# Mutations in an antibody against a CDGSH zinc finger protein

The target was an iron-binding zinc finger CDGSH type domain-containing protein from Actinomycetes.

Target sequence: MSEQPEAAVVIKVVDNGPYQVKGPVRVVDHDNNAFDLGPGRTQLLCRCGRSARKPFCDGSHTRTGFAATDRATKPDSDDSAT

Starting Fv, numbered sequentially along its heavy (HC) and light (LC) chains: VH: QVQLQESGPGLVKPSETLSLTCTVSGGSISSDFVDWGWIRQPPGKGLEWIGSIEDEEFTDYNPSLKSRVTISVDTSKNQFSLKMNSMTAADTAVYYCAREPIPFRQSPDGSHFELFEYWGQGTLVTVSS VL: QSALTQPPSVSGAPGQRVAISCTGSSAFAKYGPQVHWYQQLPRTAPKLLIYGNSDRPSGVPDRFSGSQSGTSASLVITGLQPEDEADYFCQSYDGTLQTEVFGTGTKVTVL

This is the structural model for those sequences.
């Protein structure tokens, strides 16, 4: 069950992978022209910088060994993170 | 290969709550880029999406059913569950669980989409009047 | 609500070609069709047959193919076999209605 207010759009930063976006979103280029998102519930946005289909993830993060395990909490005070 | 199996009662009284569980084997319910869905089919009729879950933070429901449906996950048992309140005769159907992979884009044409890759065998739920 | 519209039935003799259309105004109006197709043999669960309009999962024979044109998607079965006798459903996500939408279903009969 939800422990916090339900957000309209959720972006999950997947370990070693893309930004996963769920919910209603528009993705626009620098000139505010919208990318075609298609009729899906989930968007995967490039984080690794290697996608041939930017701004969308094409799986390159796996092929290039992209590594990032960012956390919203600082890894400075407990035994659950490192 | 991933396999899915529905379990739960086959008979539910009107106004009561349906509870079904889907057990996943041959793969982890915590896999990245995978949602887990519930779909139903009234006898002799078409398919209706009920909802899908990725994890405890994100569930997505058919708006027509959202007020009475809860989907949850239990990663320690490799299971996800459907609870549907206020059952009526119109809810009599075969209930399926399914695996929903989220594919990466291979072209700029927007091939990113949700699909139901693997399905359970289905379980008939009858709402007796 | 817009279900995706399919013909209720199509038929063909063994070896022939049949085609099943899938159309829906709200699901396809803005982006064109992005559909998946499922085969449901009698008294069994649906099985994924085609995804992303035209891609086949491993193990699906190449006599099954999918395409899209304008506001319509199509499933084609060439070299029709007796075991192809089943119900076929298309499916897409409708972002306006915020729901997955299945087609009305097509029964394929092998004569």
């Amino acid at each position: 069950m939800s422990e916090q207010p339900e957000a309209a759009v959720v972006i999950k930063v997947v370990d070693n992978g893309p930004y996963q976006v769920k919910g209603p979103v528009r993705v626009v280029d620098h000139d505010n022209n919208a990318f075609d998102l298609g009729p899906g519930r989930t968007q995967l946005l490039c984080r690794c910088g290697r996608s041939a289909r930017k701004p969308f993830c094409d799986g390159s993060h796996t092929r290039t060994g992209f590594a990032a395990t960012d956390r919203a909490t600082k890894p400075d005070s407990d035994d659950s993170a490192t | 290969q991933v396999q899915l199996q529905e379990s739960g009662p086959g008979l539910v009284k009107p106004s009561e709550t349906l509870s079904l569980t889907c057990t996943v084997s041959g793969g982890s319910i915590s896999s990245d880029f995978v949602d887990w869905g519930w779909i139903r089919q009234p006898p002799g009729k078409g398919l209706e999406w009920i909802g899908s879950i990725e994890d405890e933070e994100f569930t997505d429901y058919n708006p027509s059913l959202k007020s009475r449906v809860t989907i949850s996950v239990d990663t320690s048992k490799n299971q996800f569950s459907l609870k549907m309140n206020s059952m009526t005769a119109a809810d009599t159907a075969v209930y399926y669980c399914a695996r929903e992979p989220i594919p990466f884009r291979q072209s700029p044409d927007g091939s990113h989409f949700e699909l139901f890759e693997y399905w359970g065998q289905g379980t008939l739920v009858t709402v007796s009047s | 609500q817009s279900a995706l519209t399919q013909p209720p039935s199509v038929s063909g003799a063994p070896g022939q070609r049949v085609a099943i259309s899938c159309t829906g105004s709200s699901a396809f109006a803005k982006y064109g069709p992005q559909v998946h197709w499922y085969q449901q043999l009698p008294r069994t669960a649906p099985k994924l047959l085609i995804y992303g309009n035209s891609d086949r999962p491993s193990g699906v024979p190449d006599r099954f193919s999918g395409s899209q044109s304008g506001t319509s998607a199509s499933l084609v079965i060439t070299g029709l076999q007796p075991e192809d006798e089943a119900d076929y459903f298309c499916q897409s996500y409708d972002g306006t209605l915020q729901t997955e939408v299945f087609g009305t279903g097509t029964k394929v009969t092998v004569l």

All structures and binding changes were computed, and none was measured experimentally.

## Step 1: HC Asp32Ile + Glu54Val + Asp60Thr + Glu114Ser

HC Asp32 grazed target Val14, Glu54 and Asp60 formed salt bridges with target Lys12 and Arg41 respectively, and Glu114 hydrogen-bonded to target Thr42. Computed binding fell sharply from the starting level. No reliable pose emerged, plausibly because four acids were removed opposite a basic surface.

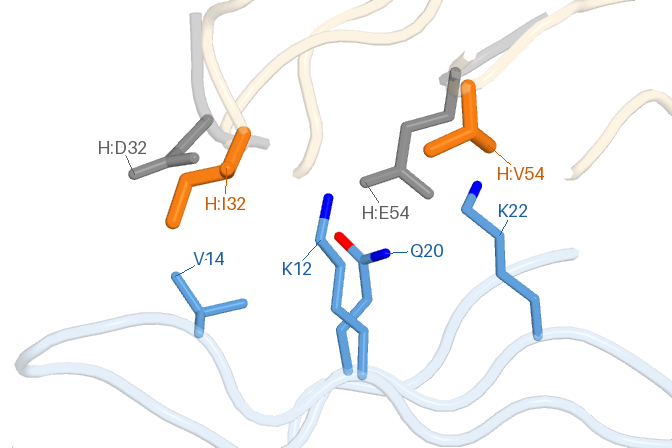
HC Glu54Val and Asp32Ile overlaid on the earlier pose near target Lys12, Val14, Gln20 and Lys22, with old side chains gray, new ones orange and target residues blue. Here and below, any dashes link polar atoms that lie close in one sampled model; some don't hold up in repeat predictions, and the text doesn't count them.

## Step 2: HC Phe33Tyr + Ser107Tyr + LC Gln34Val

HC Phe33 lay against target Val14, Pro18 and Leu44, HC Ser107 brushed target Arg53, and LC Gln34 touched target Pro39. The variant outperformed the start in silico and was carried forward. HC Tyr33 and LC Val34 kept those contacts, while the HC Tyr107 backbone hydrogen-bonded to target Arg53. That bond may have helped, although no mutation was tested alone.

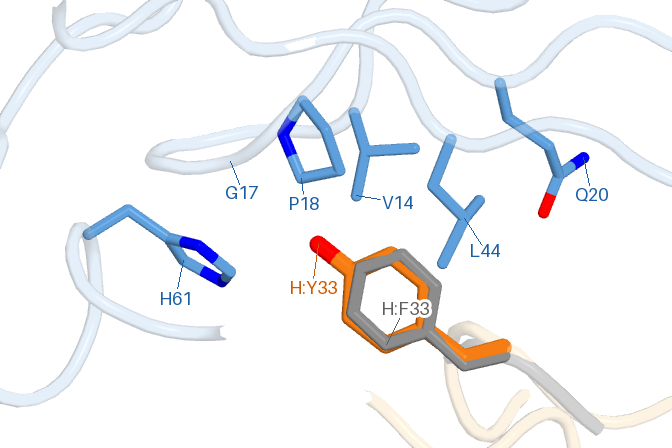
HC Phe33Tyr beside target Val14, Pro18 and Leu44.

## Step 3: HC Asp35Asn + Asp55Ser + Glu57Arg + Glu114Ser

HC Asp35 paired with target Lys22 and Arg41, Asp55 with target Lys12, and Glu114 hydrogen-bonded to target Arg41 and Thr42. HC Glu57 had no stable contact. By the model, this variant was far less likely to bind than the best design so far. Its pose was unresolved, again suggesting a need for negative charge.

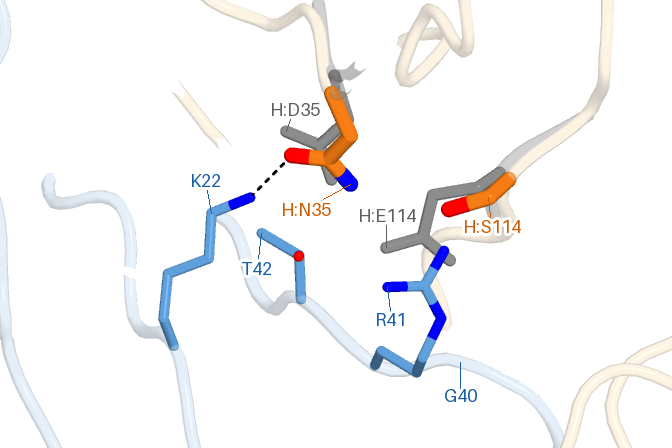
HC Glu114Ser and Asp35Asn near target Lys22, Arg41 and Thr42.

## Step 4: HC Phe58Leu + Phe104Leu + LC Ser92Arg + Tyr93Ile

HC Phe58 covered target Val10 and Lys22, and HC Phe104 sat against target Leu44, Cys57, Gly59 and His61. LC Tyr93 spanned target Pro39 to Arg41, while LC Ser92 made no lasting contact. Predicted binding worsened. The pose shifted, HC Leu104 only skimmed its patch, and LC Ile93 lost target Arg41. Aliphatic side chains probably replaced the broad rings poorly.

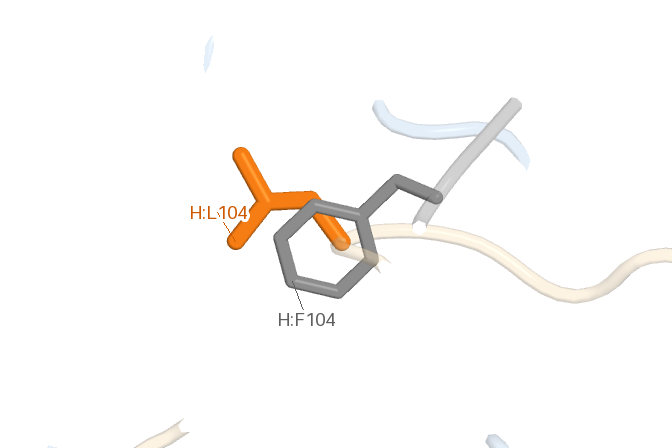
HC Phe104Leu, with the old binder overlaid on the new pose.

## Step 5: HC Ser52Thr + Asp60Ala

In CDR-H2, Ser52 grazed target Arg41 and Asp60 formed a salt bridge with it. Computed binding was essentially unchanged, and neither mutation was kept. The bridge disappeared, while HC Thr52 and Phe58 packed against the arginine. This packing, or the other acids around it, may have compensated.

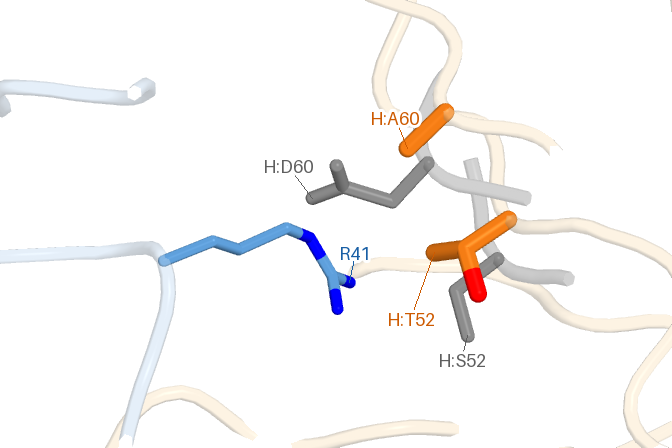
HC Asp60Ala and Ser52Thr around target Arg41.

## Step 6: HC Glu54Asp + Gly110Tyr

HC Glu54 contacted target Lys12, Gln20 and Lys22, whereas Gly110 in CDR-H3 scarcely reached target Arg53 and Phe56. The pair was predicted to bind better and became the best design so far. The shorter HC Asp54 formed its salt bridge with target Lys22 instead of Lys12, and Tyr110 settled on target Gly38 and Pro39. Covering this loop may have helped, as HC Phe113 and LC Tyr31 also gained contact with its proline.

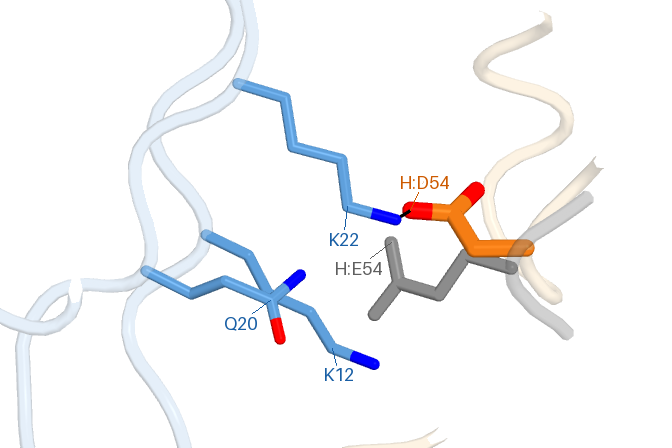
HC Glu54Asp among target Lys12, Gln20 and Lys22.

## Step 7: HC Asp54Tyr + Asp55Leu + Phe58Met

HC Asp54 and Asp55 paired with target Lys22 and Lys12 respectively, and Phe58 rested on target Val10, Lys22 and Gly23. The variant underperformed the best design so far in silico. HC Tyr54 and Leu55 still touched the lysines, but Met58 retained only target Val10. Nonpolar packing apparently could not replace two salt bridges and a ring.

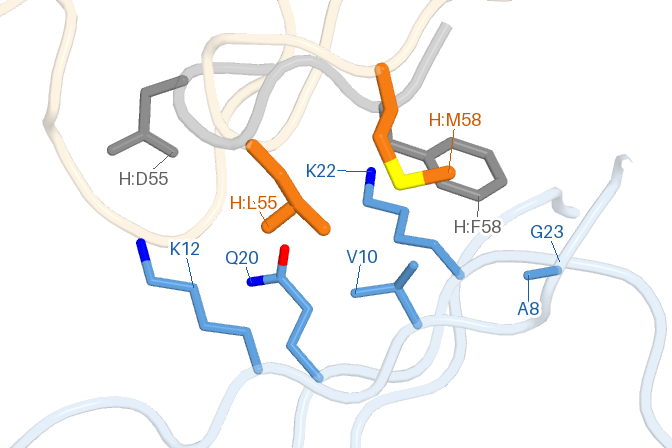
HC Phe58Met and Asp55Leu near target Val10, Lys12 and Lys22.

## Step 8: HC Phe58Trp + Asp60Trp + LC Tyr93Trp

HC Phe58 lay over target Val10, Lys22 and Gly23, while HC Asp60 and LC Tyr93 both met target Arg41. Computed binding went down. HC Trp58 additionally reached target Gln4, HC Trp60 packed without a salt bridge, and LC Trp93 hydrogen-bonded to the target Pro39 backbone. Since step 5 tolerated losing that bridge, crowding was a possible cause, though the contacts did not establish it.

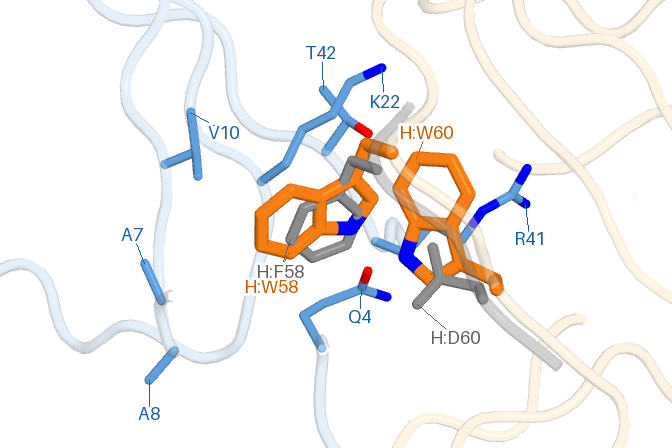
HC Phe58Trp and Asp60Trp near target Val10, Lys22 and Arg41.

## Step 9: HC Asp35Glu + Gln106Ser + Tyr107Ser + LC Ala29Ile

HC Asp35 bridged target Lys22 and Arg41, HC Gln106 and Tyr107 lay by target Arg53, and LC Ala29 had no steady partner. The model judged this variant less likely to bind. HC Glu35 kept target Arg41 and reached Thr42, but it and HC Asp54 both lost their bridges to target Lys22. The longer acid may have disturbed the charge network, although the smaller CDR-H3 residues could also have contributed.

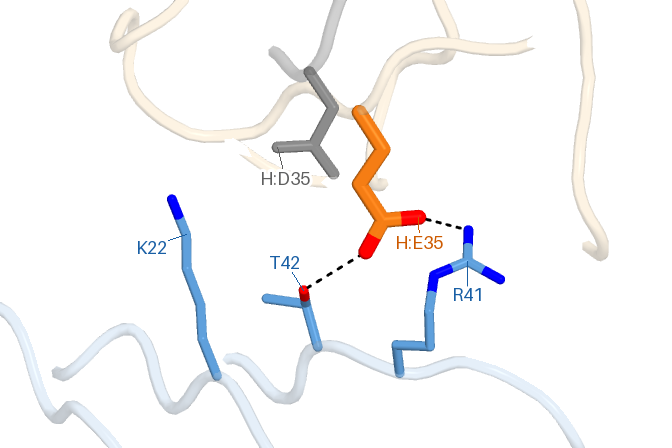
HC Asp35Glu beside target Lys22, Arg41 and Thr42.

## Step 10: HC Glu56Asp + Phe58Tyr + LC Asp55Asn + Gln98Phe

Of these residues, only HC Phe58 steadily touched the target, at Val10, Lys22 and Gly23. Computed binding went up, and all four mutations were carried forward. HC Tyr58 added hydrogen bonds to the backbone of target Ala8 and Gly23, and HC Asp56 took over the target Lys12 bridge from HC Asp55. Neither LC position gained a contact, so the HC mutations were the likelier contributors.

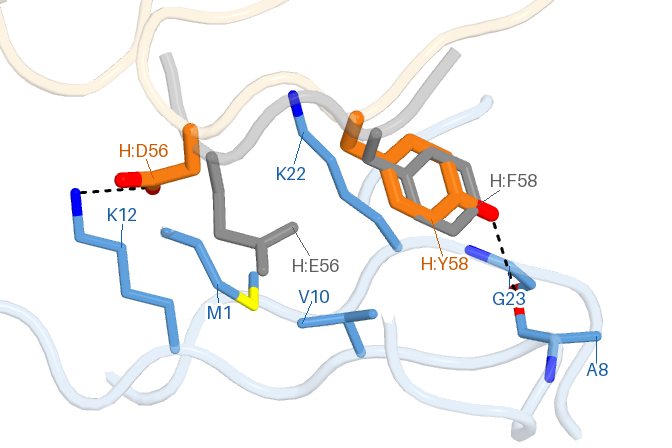
HC Phe58Tyr and Glu56Asp near target Ala8, Lys12 and Gly23.

## Step 11: HC Ile102Tyr + Arg105Gly + LC Tyr93Arg

HC Ile102 packed against target Thr42 and Leu44, and LC Tyr93 against target Pro39 and Arg41. HC Arg105 hydrogen-bonded to target Asp36, Leu37, Gln43 and Cys57 and leaned on target Phe56. The variant was predicted to bind far worse than the best design so far. HC Gly105 merely brushed target Asp58, Tyr102 lost target Leu44, and Tyr110 left its loop. Losing the arginine's network probably mattered, and LC Arg93 also placed positive charge beside target Arg41.

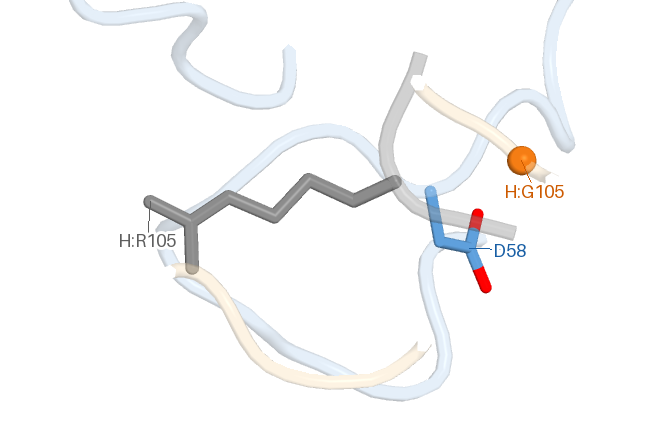
HC Arg105Gly near target Asp58, with the old binder overlaid on the new pose.

## Step 12: HC Glu100Trp + Phe104Ile + Arg105Lys + Tyr110Ser

In CDR-H3, Glu100 paired with target Arg41, Phe104 covered target Leu44 and Cys57 to Gly59, Arg105 held its hydrogen-bond network, and Tyr110 contacted target Asp36, Gly38 and Pro39. The variant underperformed by a wide margin in silico. No dependable pose was found. Lysine cannot reproduce arginine's spread of hydrogen bonds, but any of the four losses could have been responsible.

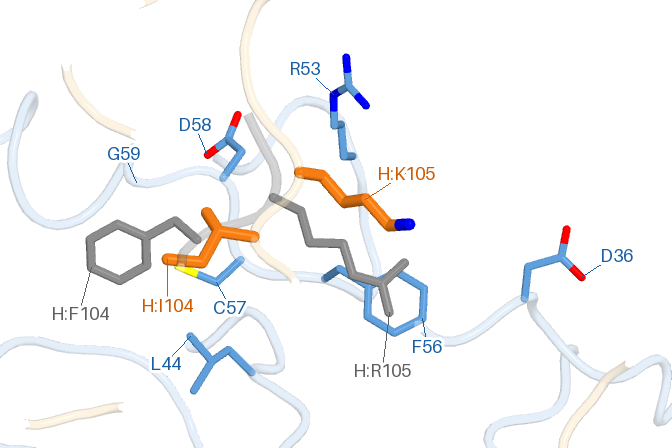
HC Arg105Lys and Phe104Ile near target Asp36, Leu44, Phe56 and Cys57.

## Step 13: HC Asp55Tyr + LC Tyr93Phe

HC Asp55 now only grazed target Lys12, while LC Tyr93 lay on target Pro39 and Arg41. Predicted binding held level, and the pair was not adopted. HC Tyr55 hydrogen-bonded to the lysine, and LC Phe93 kept the ring contacts and added target Gly40. With HC Asp56 available, the acid at 55 appeared dispensable.

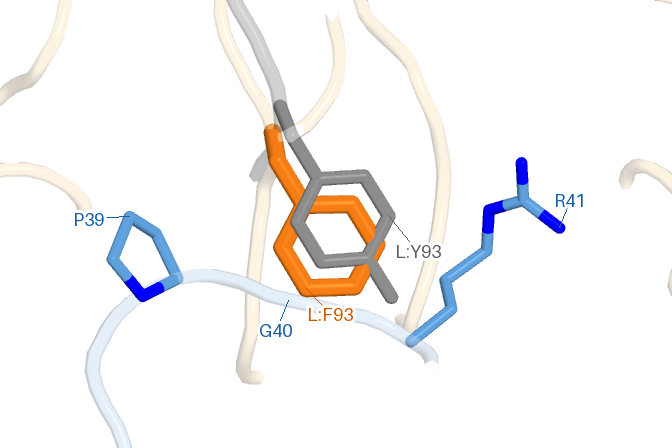
LC Tyr93Phe against target Pro39, Gly40 and Arg41.

## Step 14: HC Asp55Glu + Tyr58Trp + Asp60Asn + Tyr110Phe

HC Asp55 brushed target Lys12, Asp60 paired with target Arg41, Tyr58 hydrogen-bonded to target Ala8 and Gly23, and Tyr110 to target Asp36. The variant was about as likely to bind, by the model, and was set aside. Those hydrogen bonds and the HC Asp60 bridge vanished, but Glu55 paired with target Lys12 and both new rings remained packed. Gains and losses may have cancelled.

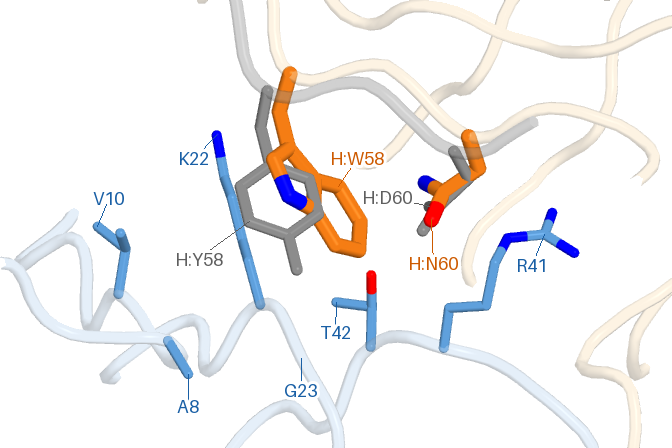
HC Tyr58Trp and Asp60Asn near target Lys22, Gly23 and Arg41.

## Step 15: LC Lys30Ser + Tyr93Phe

LC Lys30 had no stable target contact, and LC Tyr93 touched target Pro39 and Arg41. Computed binding barely moved, leaving the best design so far in place. LC Ser30 likewise found no partner, and Phe93 packed as in step 13, suggesting that the hydroxyl contributed little.

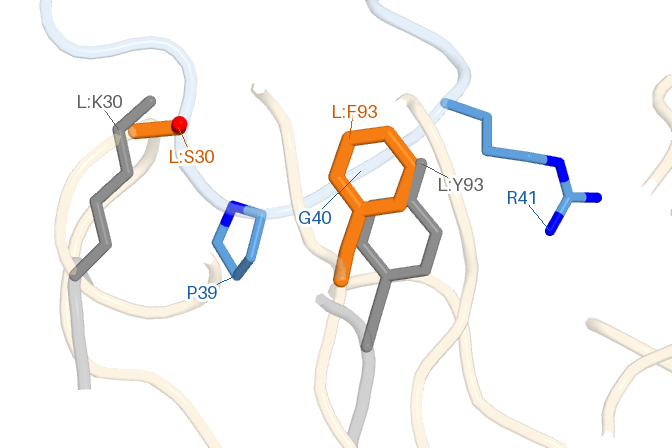
LC Tyr93Phe and Lys30Ser, shown with target Pro39, Gly40 and Arg41.

## Final design

The best design overall came from step 10 and included the mutations of steps 2 and 6. It had a confidently modelled interface and was predicted to bind far better than the start.

Final sequence: VH: QVQLQESGPGLVKPSETLSLTCTVSGGSISSDYVDWGWIRQPPGKGLEWIGSIDDDEYTDYNPSLKSRVTISVDTSKNQFSLKMNSMTAADTAVYYCAREPIPFRQYPDYSHFELFEYWGQGTLVTVSS VL: QSALTQPPSVSGAPGQRVAISCTGSSAFAKYGPVVHWYQQLPRTAPKLLIYGNSNRPSGVPDRFSGSQSGTSASLVITGLQPEDEADYFCQSYDGTLFTEVFGTGTKVTVL

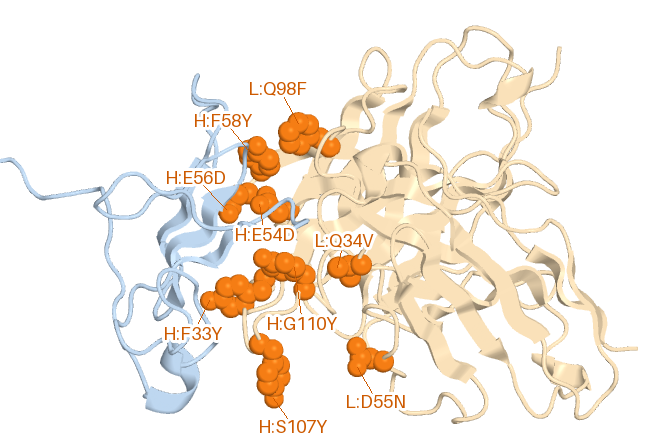
The final complex, with the target pale blue, the binder pale orange and mutated side chains as orange spheres.

## What the predictions favor

The predictions favored acids facing the target's basic residues: HC Asp56 at Lys12, HC Asp35 and Asp54 at Lys22, and HC Asp35, Glu100, Glu114 and LC Glu100 at Arg41. HC positions 55 and 60 were more permissive.

Aromatic rings were favored at HC 33 (on target Val14, Pro18 and Leu44), HC 58 (on target Val10 and Lys22), HC 104 (on target Leu44 and His61), and HC 110 and LC 93 (on target Pro39). HC Arg105 appeared to anchor CDR-H3 through hydrogen bonds, mostly to the target backbone, while HC Ile102 covered target Thr42 and Leu44.

The predictions argued against removing several acids together, replacing these rings with non-aromatic residues, substituting HC Arg105, or clustering tryptophans near target Arg41. Because every step combined mutations, these positional preferences remain inferences.